The target is a lipocalin-like domain-containing protein from Hoylesella.

Target sequence: MKRNIRLSVCYFIIGCMFVSCDLETERAGRVEGMWHLEQVDSLQTNGVCDLSDRRLFWSFERRLMSLSDADWQHLEYLLRFNDTGDSLFLSDPYESNREKGDIAISDAAVLAPYGIHSLNDHFKIELLSGQKMLLSNTRWRLRFRKF

Starting binder: MKYTEEEIEKLLIKLKNALYLLKQLKKKAKKLSKKEKKKIKKIFKKADELIEEAKKSGSEIFEKDVEKLSKIIKEAKKILKKN

This is the structural model for those sequences.
């Protein structure tokens, strides 16, 4: 085997993620990846929050979802998710703190910058393609582009 | 095994996010001035060396490796933020 076929560090690191997934049931499925949150609409007020110039991301890996801000204005959070095909359910949000360990979130307000307004939140999947995701519930509509 | 399945999940998603951000920062760095490109190129070289070193060690992901990559990305972001 030739070690100089360490040919693409990108492939190897992506392959590391697959090698760590020895279990066939641990894929995140069709939502897998990193999604740029571009817009949040309030269905109650018809308000539109354009986030295309912000760098807020929802990322899905195996059974875990992350909320991250590449501009470091908000904390990072982790959640569990369940994709039923028609709906996306979010639960058990926590702050991942390397020094203090995991801290369960008891106030959904800290998640609001990421478009999440409940500790157990639910979205209908209105659109999911390789490049775009559109989620909605009774109060909000969220628009994403795959990163 | 030193890590639980849950800890591996956390490390994988953090690493994946860091790699995606590094890719974006490298694209944005193409628009920098020659002087700033020289500065940030050293930072990107540190990141590439870390990734290559992790690859040689048998593909295991360690929390310390994710932390080092995150710090390097933070340095690169400071240079790009000024522009």
């Amino acid at each position: 085997m030739k070690r100089n076929i360490r040919l693409s560090v990108c492939y190897f690191i992506i392959g590391c993620m697959f090698v760590s997934c020895d279990l066939e049931t641990e894929r995140a499925g069709r939502v897998e990846g990193m999604w740029h949150l571009e817009q949040v609409d309030s269905l109650q007020t018809n308000g539109v929050c354009d986030l295309s110039d912000r760098r807020l991301f929802w990322s899905f890996e195996r059974r875990l979802m992350s909320l991250s801000d590449a501009d470091w204005q908000h904390l990072e959070y982790l959640l569990r998710f369940n994709d039923t095909g028609d709906s996306l359910f979010l639960s058990d949000p926590y702050e991942s703190n390397r020094e203090k360990g995991d801290i369960a979130i008891s106030d959904a307000a800290v998640l609001a910058p990421y478009g999440i307004h409940s500790l157990n939140d639910h979205f209908k999947i209105e659109l999911l393609s390789g490049q775009k995701m559109l989620l909605s519930n009774t109060r909000w509509r969220l628009r994403f582009r795959k990163f | 095994m030193k890590y639980t399945e849950e800890e591996i999940e956390k490390l994988l998603i953090k690493l994946k996010n860091a790699l995606y951000l590094l890719k974006q920062l490298k694209k944005k760095a193409k628009k920098l001035s020659k002087k700033e490109k020289k500065k940030i190129k050293k930072i990107f070289k540190k990141a590439d060396e870390l990734i290559e070193e992790a690859k040689k060690s048998g593909s295991e992901i360690f929390e310390k490796d994710v932390e080092k990559l995150s710090k390097i990305i933070k340095e690169a972001k400071k240079i790009l933020k000024k522009n």

Every structure and binding outcome here was computed, not measured.

The first design changed Ile13→Trp, Leu15→Ala and Leu21→Phe in the binder's first helix. The starting binder, which served as the baseline, could not be placed reliably on the target, so these residues had no known partners. Following the changes, predicted binding was weaker. The placement stayed uncertain, leaving no contacts to explain why.

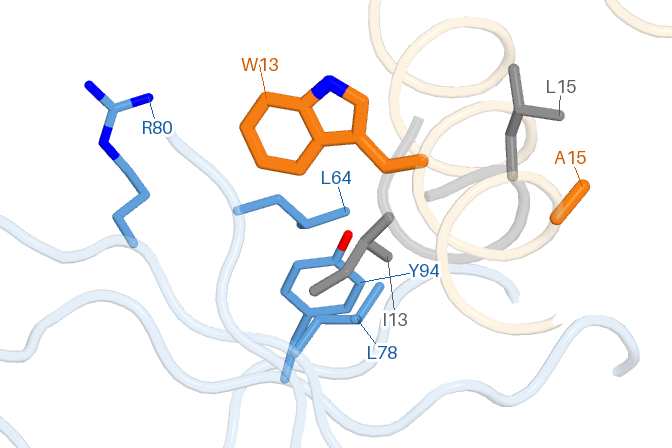
Ile13→Trp and Leu15→Ala with target Leu64, Leu78, Arg80 and Tyr94; in close-ups, old side chains are gray, new ones orange and target residues blue. These views use one predicted model apiece and draw its polar contacts as dashes; the text follows the consensus of the predictions, so the two can differ.

Next came Glu9→Lys, Lys10→Trp and Leu25→Tyr, also in helix 1 and without known partners. The modelled interface was plausibly less stable, and no dependable binding position emerged.

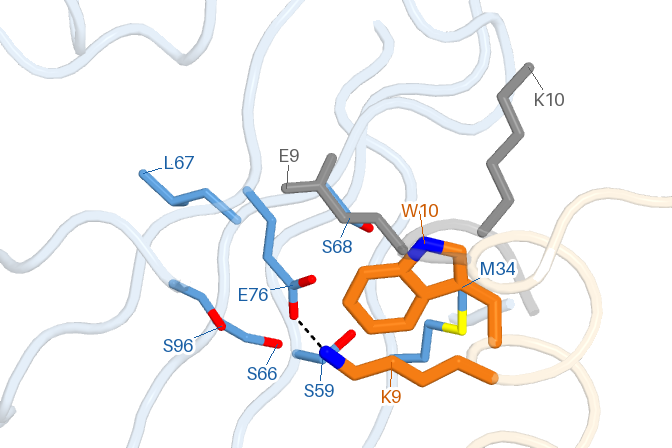
Glu9→Lys and Lys10→Trp with target Met34, Ser59, Ser66 and Glu76.

Ile13→Trp was then combined with Asn17→Lys in helix 1 and Lys77→Ile in helix 3. This variant was a weaker predicted binder than the baseline, again with no settled placement. Both designs with Trp13 had fared worse, though neither tested it alone.

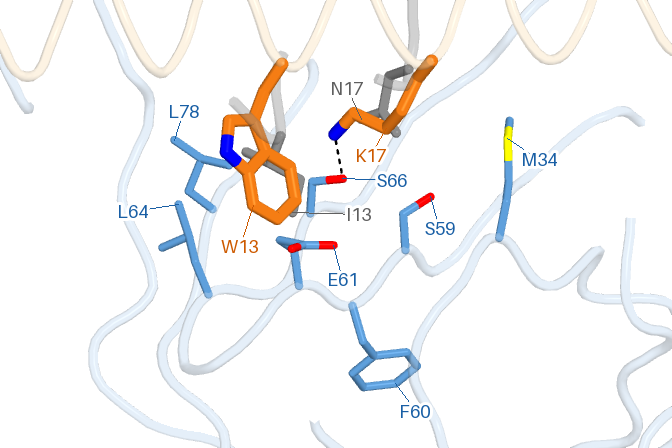
Ile13→Trp and Asn17→Lys with target Met34, Ser59, Glu61 and Leu64.

Lys14→Gln and Leu15→Phe removed a charge and added an aromatic ring in helix 1. The computed binding call was essentially unchanged. The binder still had no clear site, and the baseline stayed.

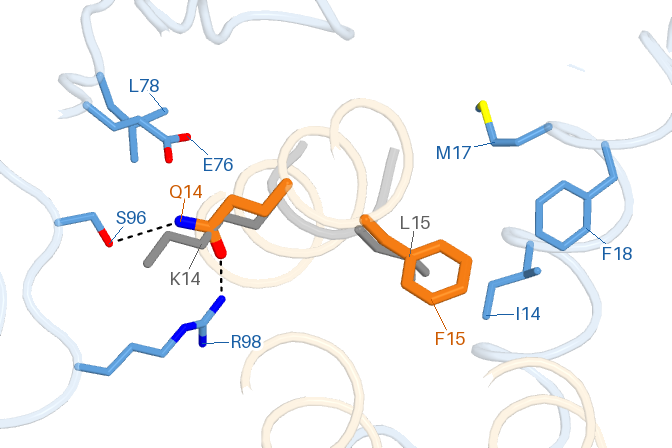
Lys14→Gln and Leu15→Phe with target Glu76, Leu78, Ser96 and Arg98.

The next design paired Leu12→Asn in helix 1 with Lys55→Pro in helix 2. It was predicted to be a worse binder. There were no reliable contacts to interpret, but asparagine and proline both suit helices poorly and may have unsettled the fold.

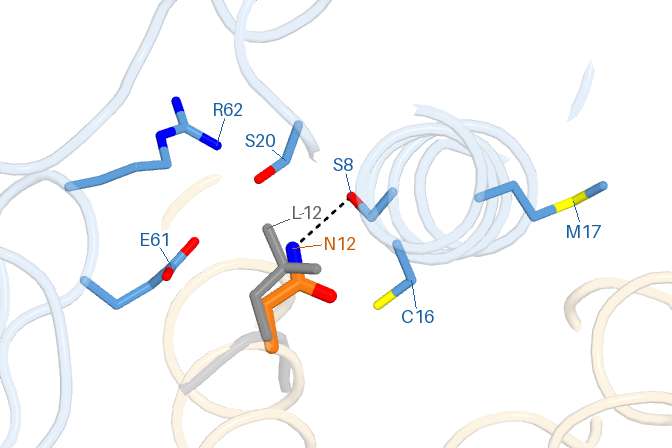
Leu12→Asn with target Met17, Glu61 and Arg62.

Lys16→Tyr in helix 1 and Glu63→Gln in helix 3 each removed a charge. Together they were predicted to be about neutral for binding. The placement remained unresolved, and neither was kept.

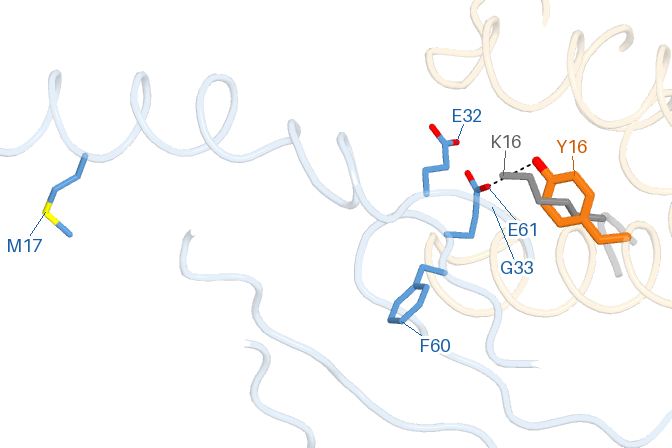
Lys16→Tyr with target Glu32, Phe60 and Glu61.

Glu9→Ile in helix 1 came with Phe62→Tyr in the loop before helix 3, neither position having known partners. Following these changes, the binder was predicted to bind far more strongly, and it became the baseline. It now had a defined position, with Ile9 against target Glu61, Arg62 and Leu64, while Tyr62 made no consistent contact. Isoleucine can plausibly cover that leucine and the carbon stems of the charged residues, whereas glutamate would bring a like charge to target Glu61. The two changes were not tested separately, however.

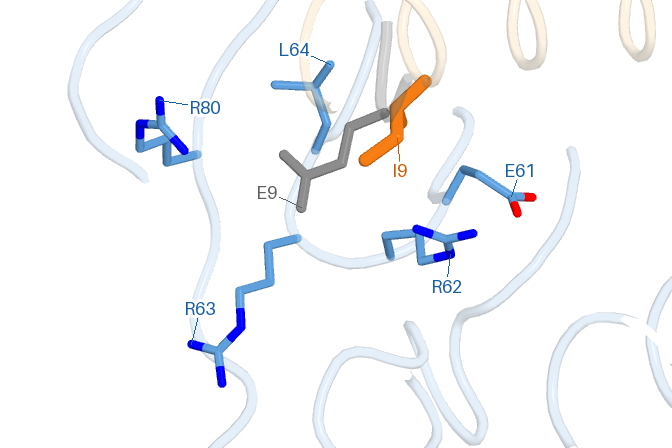
Glu9→Ile with target Glu61, Arg62 and Leu64.

The next changes were Lys10→Val and Tyr20→Ala in helix 1. Lys10 had touched target Leu78 and Ser96 and formed a salt bridge with target Asp102, while Tyr20 had rested on target Met34 and Phe147. The modelled interface was plausibly more stable, and both changes were carried forward. Val10 kept only target Leu78, and Ala20 only target Phe147. The binder shifted, with its Ile13 trading target Leu64 for Ser66. Smaller side chains may have let the helix seat better, outweighing the lost contacts.

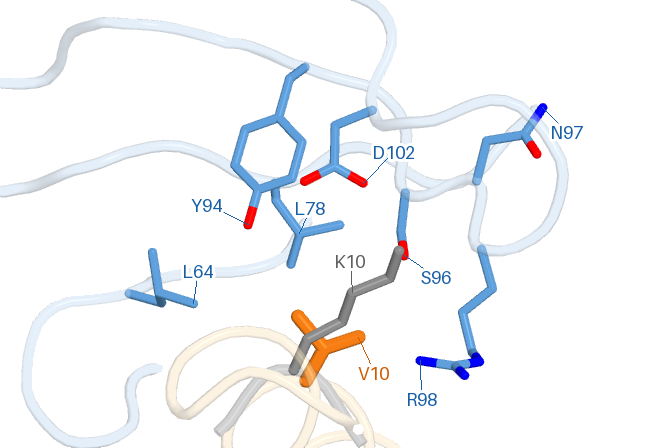
Lys10→Val with target Leu78, Ser96 and Asp102.

Tyr3→Asp and Gln24→Val altered an N-terminal loop residue lying against target Arg98 and a helix 1 residue touching target Phe147. This variant was a far weaker predicted binder. Val24 still met the phenylalanine, but Asp3 paired with target Arg63 instead, and the binder moved, bringing its Lys28 near the like-charged target Arg55. The new salt bridge may not have made up for that repulsion and the lost tyrosine packing.

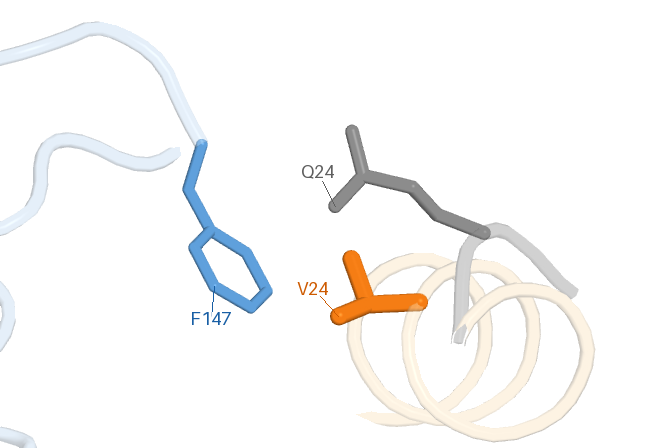
Gln24→Val with target Phe147.

The following design combined Lys14→Arg, Gln24→His and Glu75→Gln. Lys14 had formed a salt bridge with target Glu76, Gln24 had touched target Phe147, and Glu75 in helix 3 had no regular partner. The computed binding call improved, making this the baseline. Arg14 and His24 kept the same partners, Gln75 found none, and binder Leu12 lost touch with target Glu61. Arginine can engage a carboxylate through two nitrogens and histidine can stack on a ring, but the contacts did not reveal which change helped.

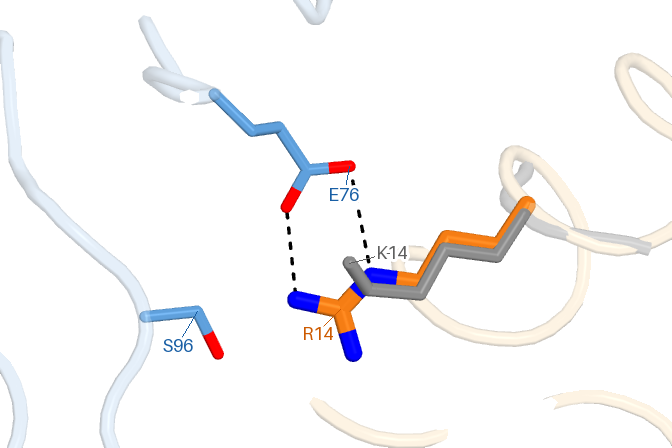
Lys14→Arg with target Glu76 and Ser96.

Leu22→Asn changed a helix 1 residue with no target partner, while Glu36→Asp shortened a helix 2 residue that had bridged to target Arg55 and leaned on target Trp72. The result was a much worse binder in the prediction. Asp36 held neither contact, probably for lack of reach, and binder Asp65 lost its salt bridge to target Arg62. Asn22 stayed out of the interface but might have weakened the binder's own packing.

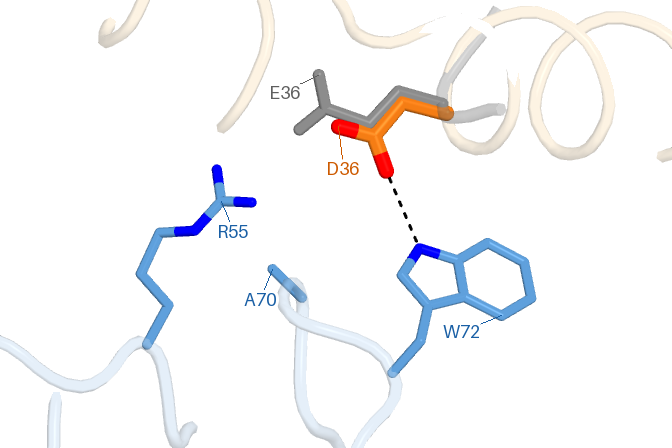
Glu36→Asp with target Arg55 and Trp72.

His24→Gln, at the contact with target Phe147, was tried with Lys27→Arg in helix 1 and Ile73→Ala in helix 3, both outside the interface. The set was predicted to be roughly neutral and was not kept. Gln24 retained the phenylalanine contact, and the other two gained no partners.

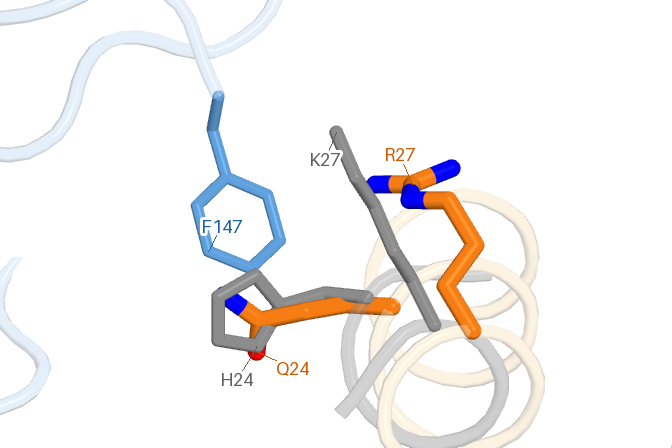
His24→Gln and Lys27→Arg with target Phe147.

His24→Gln was next joined by Gly58→Glu and Glu60→Asp, in the loop between helices 2 and 3, where neither old residue had held the target. Following these changes, modelled binding was weaker. Gln24 still touched target Phe147 and the altered loop residues remained unpaired, but binder Lys35 and Glu36 let go of target Trp72, and Glu36 lost target Arg55. The loop changes may have repositioned helix 2.

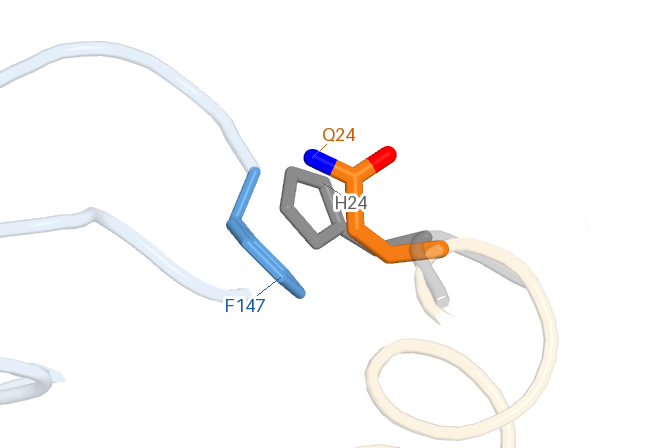
His24→Gln with target Phe147.

Another design paired His24→Gln, beside target Phe147, with Leu11→Met at a helix 1 position without target contacts. The predicted interface was plausibly as stable as before, so the baseline stayed. Gln24 again met the phenylalanine, and Met11 found no partner. Histidine therefore seemed to offer little over glutamine here.

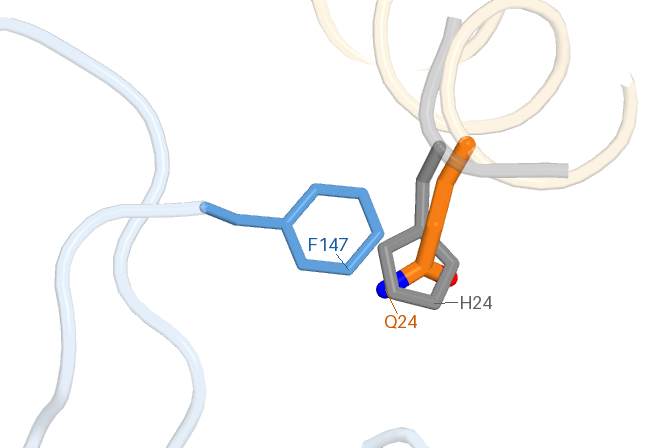
His24→Gln with target Phe147.

Gly58→Glu was then combined with Ile43→Leu in helix 2, neither old residue having engaged the target. This variant was a weaker computed binder. The binder shifted, Glu58 only grazed target Leu7 and Tyr11, and Leu43 made no contact. Helix 2 again lost target Arg55 and Trp72, and new contacts from the binder's N-terminus to target Arg98 apparently did not compensate.

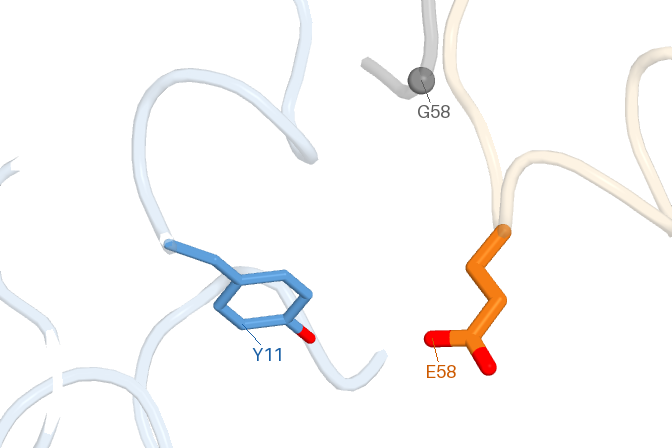
Gly58→Glu with target Tyr11.

Gly58→Glu was also tested with Ile72→Thr, at a helix 3 position that likewise had no target partner. The computed binding call was weakened. Glu58 just brushed target Arg62, Thr72 stayed unpaired, and the same helix 2 contacts disappeared. Although never tested alone, Glu58 accompanied this loss every time. Glycine permits backbone angles that other residues resist, and the loop may need them to position helix 2.

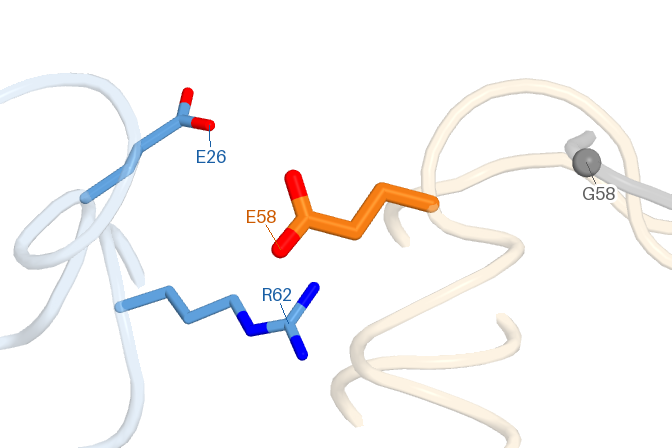
Gly58→Glu with target Glu26 and Arg62.

Glu5→Pro and Ile9→Arg changed the start of helix 1. Glu5 had formed salt bridges with target Arg62 and Arg63, though close to target Glu26, and Ile9 had nestled against target Glu61, Arg62 and Leu64. This design was predicted to bind worse than the baseline. Pro5 had no partner, Arg9 only skimmed target Leu64, and binder Glu6 lost its bridge to target Arg63 as the binder shifted. Removing an acid and adding a base probably suited this arginine-rich patch poorly.

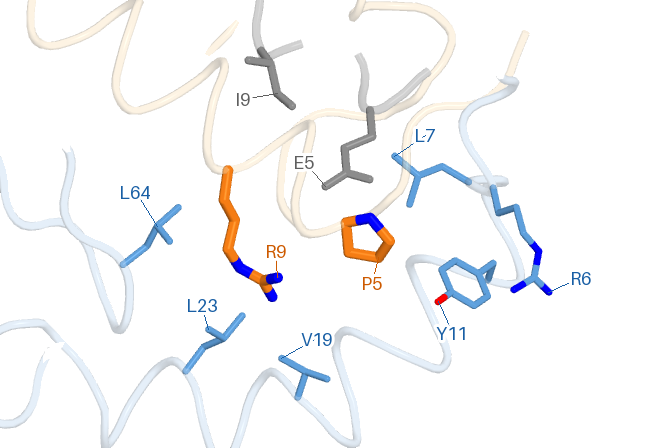
Glu5→Pro and Ile9→Arg with target Leu23 and Leu64.

Glu6→Gln, Glu36→Pro and Asp65→Asn removed an acid from each helix. Glu6 had bridged to target Arg63 and Arg80 and touched target Leu64, near the like-charged target Asp102. Glu36 had held target Arg55 and Trp72, and Asp65 had paired with target Arg62. The changes were predicted to be highly detrimental to binding. Gln6 kept the leucine contact and hydrogen-bonded to target Arg80, Tyr94 and Asp102, but Pro36 and Asn65 had no partners. The binder moved, and its Lys35 and Lys39 left target Trp72. The lost salt bridges and a proline within helix 2 are both plausible causes.

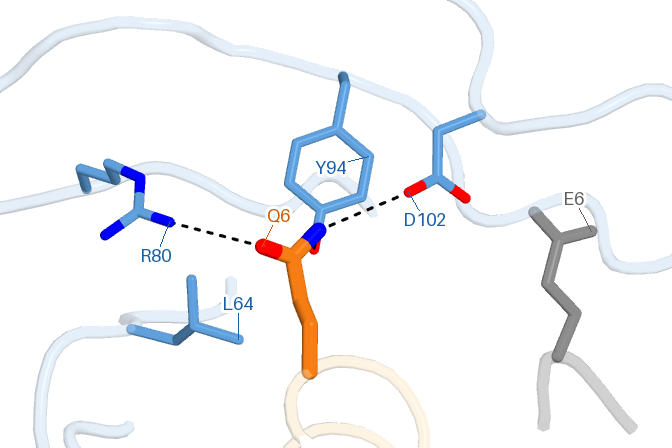
Glu6→Gln with target Leu64, Arg80, Tyr94 and Asp102.

Lys16→Gln altered a helix 1 residue that had bridged to target Glu32 and Glu61, and Lys68→Glu reversed a helix 3 charge sitting near target Arg62. Following these changes, predicted binding was weaker. Gln16 made only slight contact with target Glu61, and Glu68 formed no salt bridge. The binder shifted, and its Glu36 lost target Arg55. Giving up the Lys16 bridges probably cost more than relieving the repulsion gained.

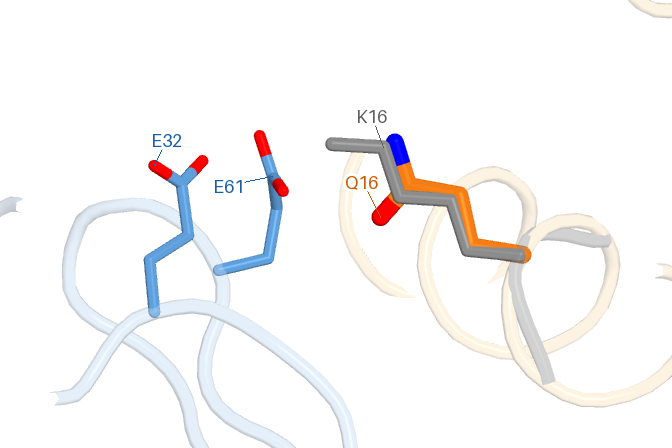
Lys16→Gln with target Glu32 and Glu61.

The best design overall carried Glu9→Ile, Lys10→Val, Lys14→Arg, Tyr20→Ala, Gln24→His, Phe62→Tyr and Glu75→Gln. Its predicted binding was far better than the starting binder's, with a confidently modelled interface.

Final binder: MKYTEEEIIVLLIRLKNALALLKHLKKKAKKLSKKEKKKIKKIFKKADELIEEAKKSGSEIYEKDVEKLSKIIKQAKKILKKN

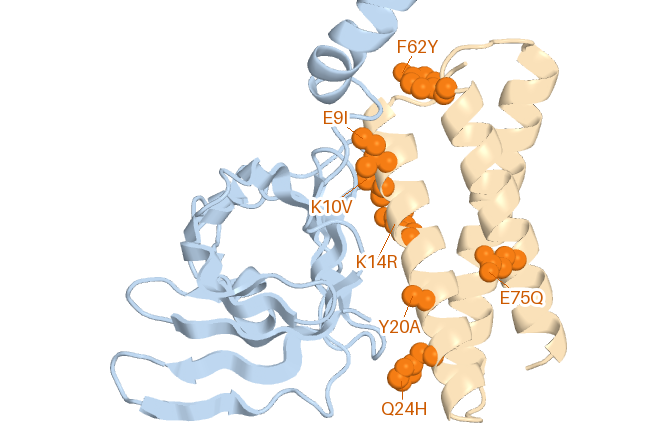
The final complex, with the target pale blue, the binder pale orange and the side chains that differ from the start as orange spheres.

Bearing in mind that changes were always tested in groups, the predictions favor a binder whose first helix lays compact hydrophobic side chains across the target's strands. Binder Ile9, Val10 and Ile13 cover the area around target Leu64 and Leu78, and Asn17 hydrogen-bonds to target Ser59. Further along, binder Ala20, Leu21 and either histidine or glutamine at 24 meet target Phe147.

Around that patch, the predictions favor matched charges. Binder Glu5, Glu6 and Asp65 serve the cluster of target Arg62, Arg63 and Arg80, while binder Arg14 and Lys16 pair with target Glu76, Glu32 and Glu61. Binder Tyr3 and Glu7 engage target Arg98. Helix 2 adds another anchor, with a full-length glutamate at 36 reaching target Arg55 and joining binder Lys35 and Lys39 against target Trp72.

The predictions argue against a charged residue at binder position 9, stripping the acids that face the target's arginines, and shortening Glu36. They also disfavor giving up Tyr3 or the Lys16 salt bridges, and replacing the loop's Gly58 with glutamate.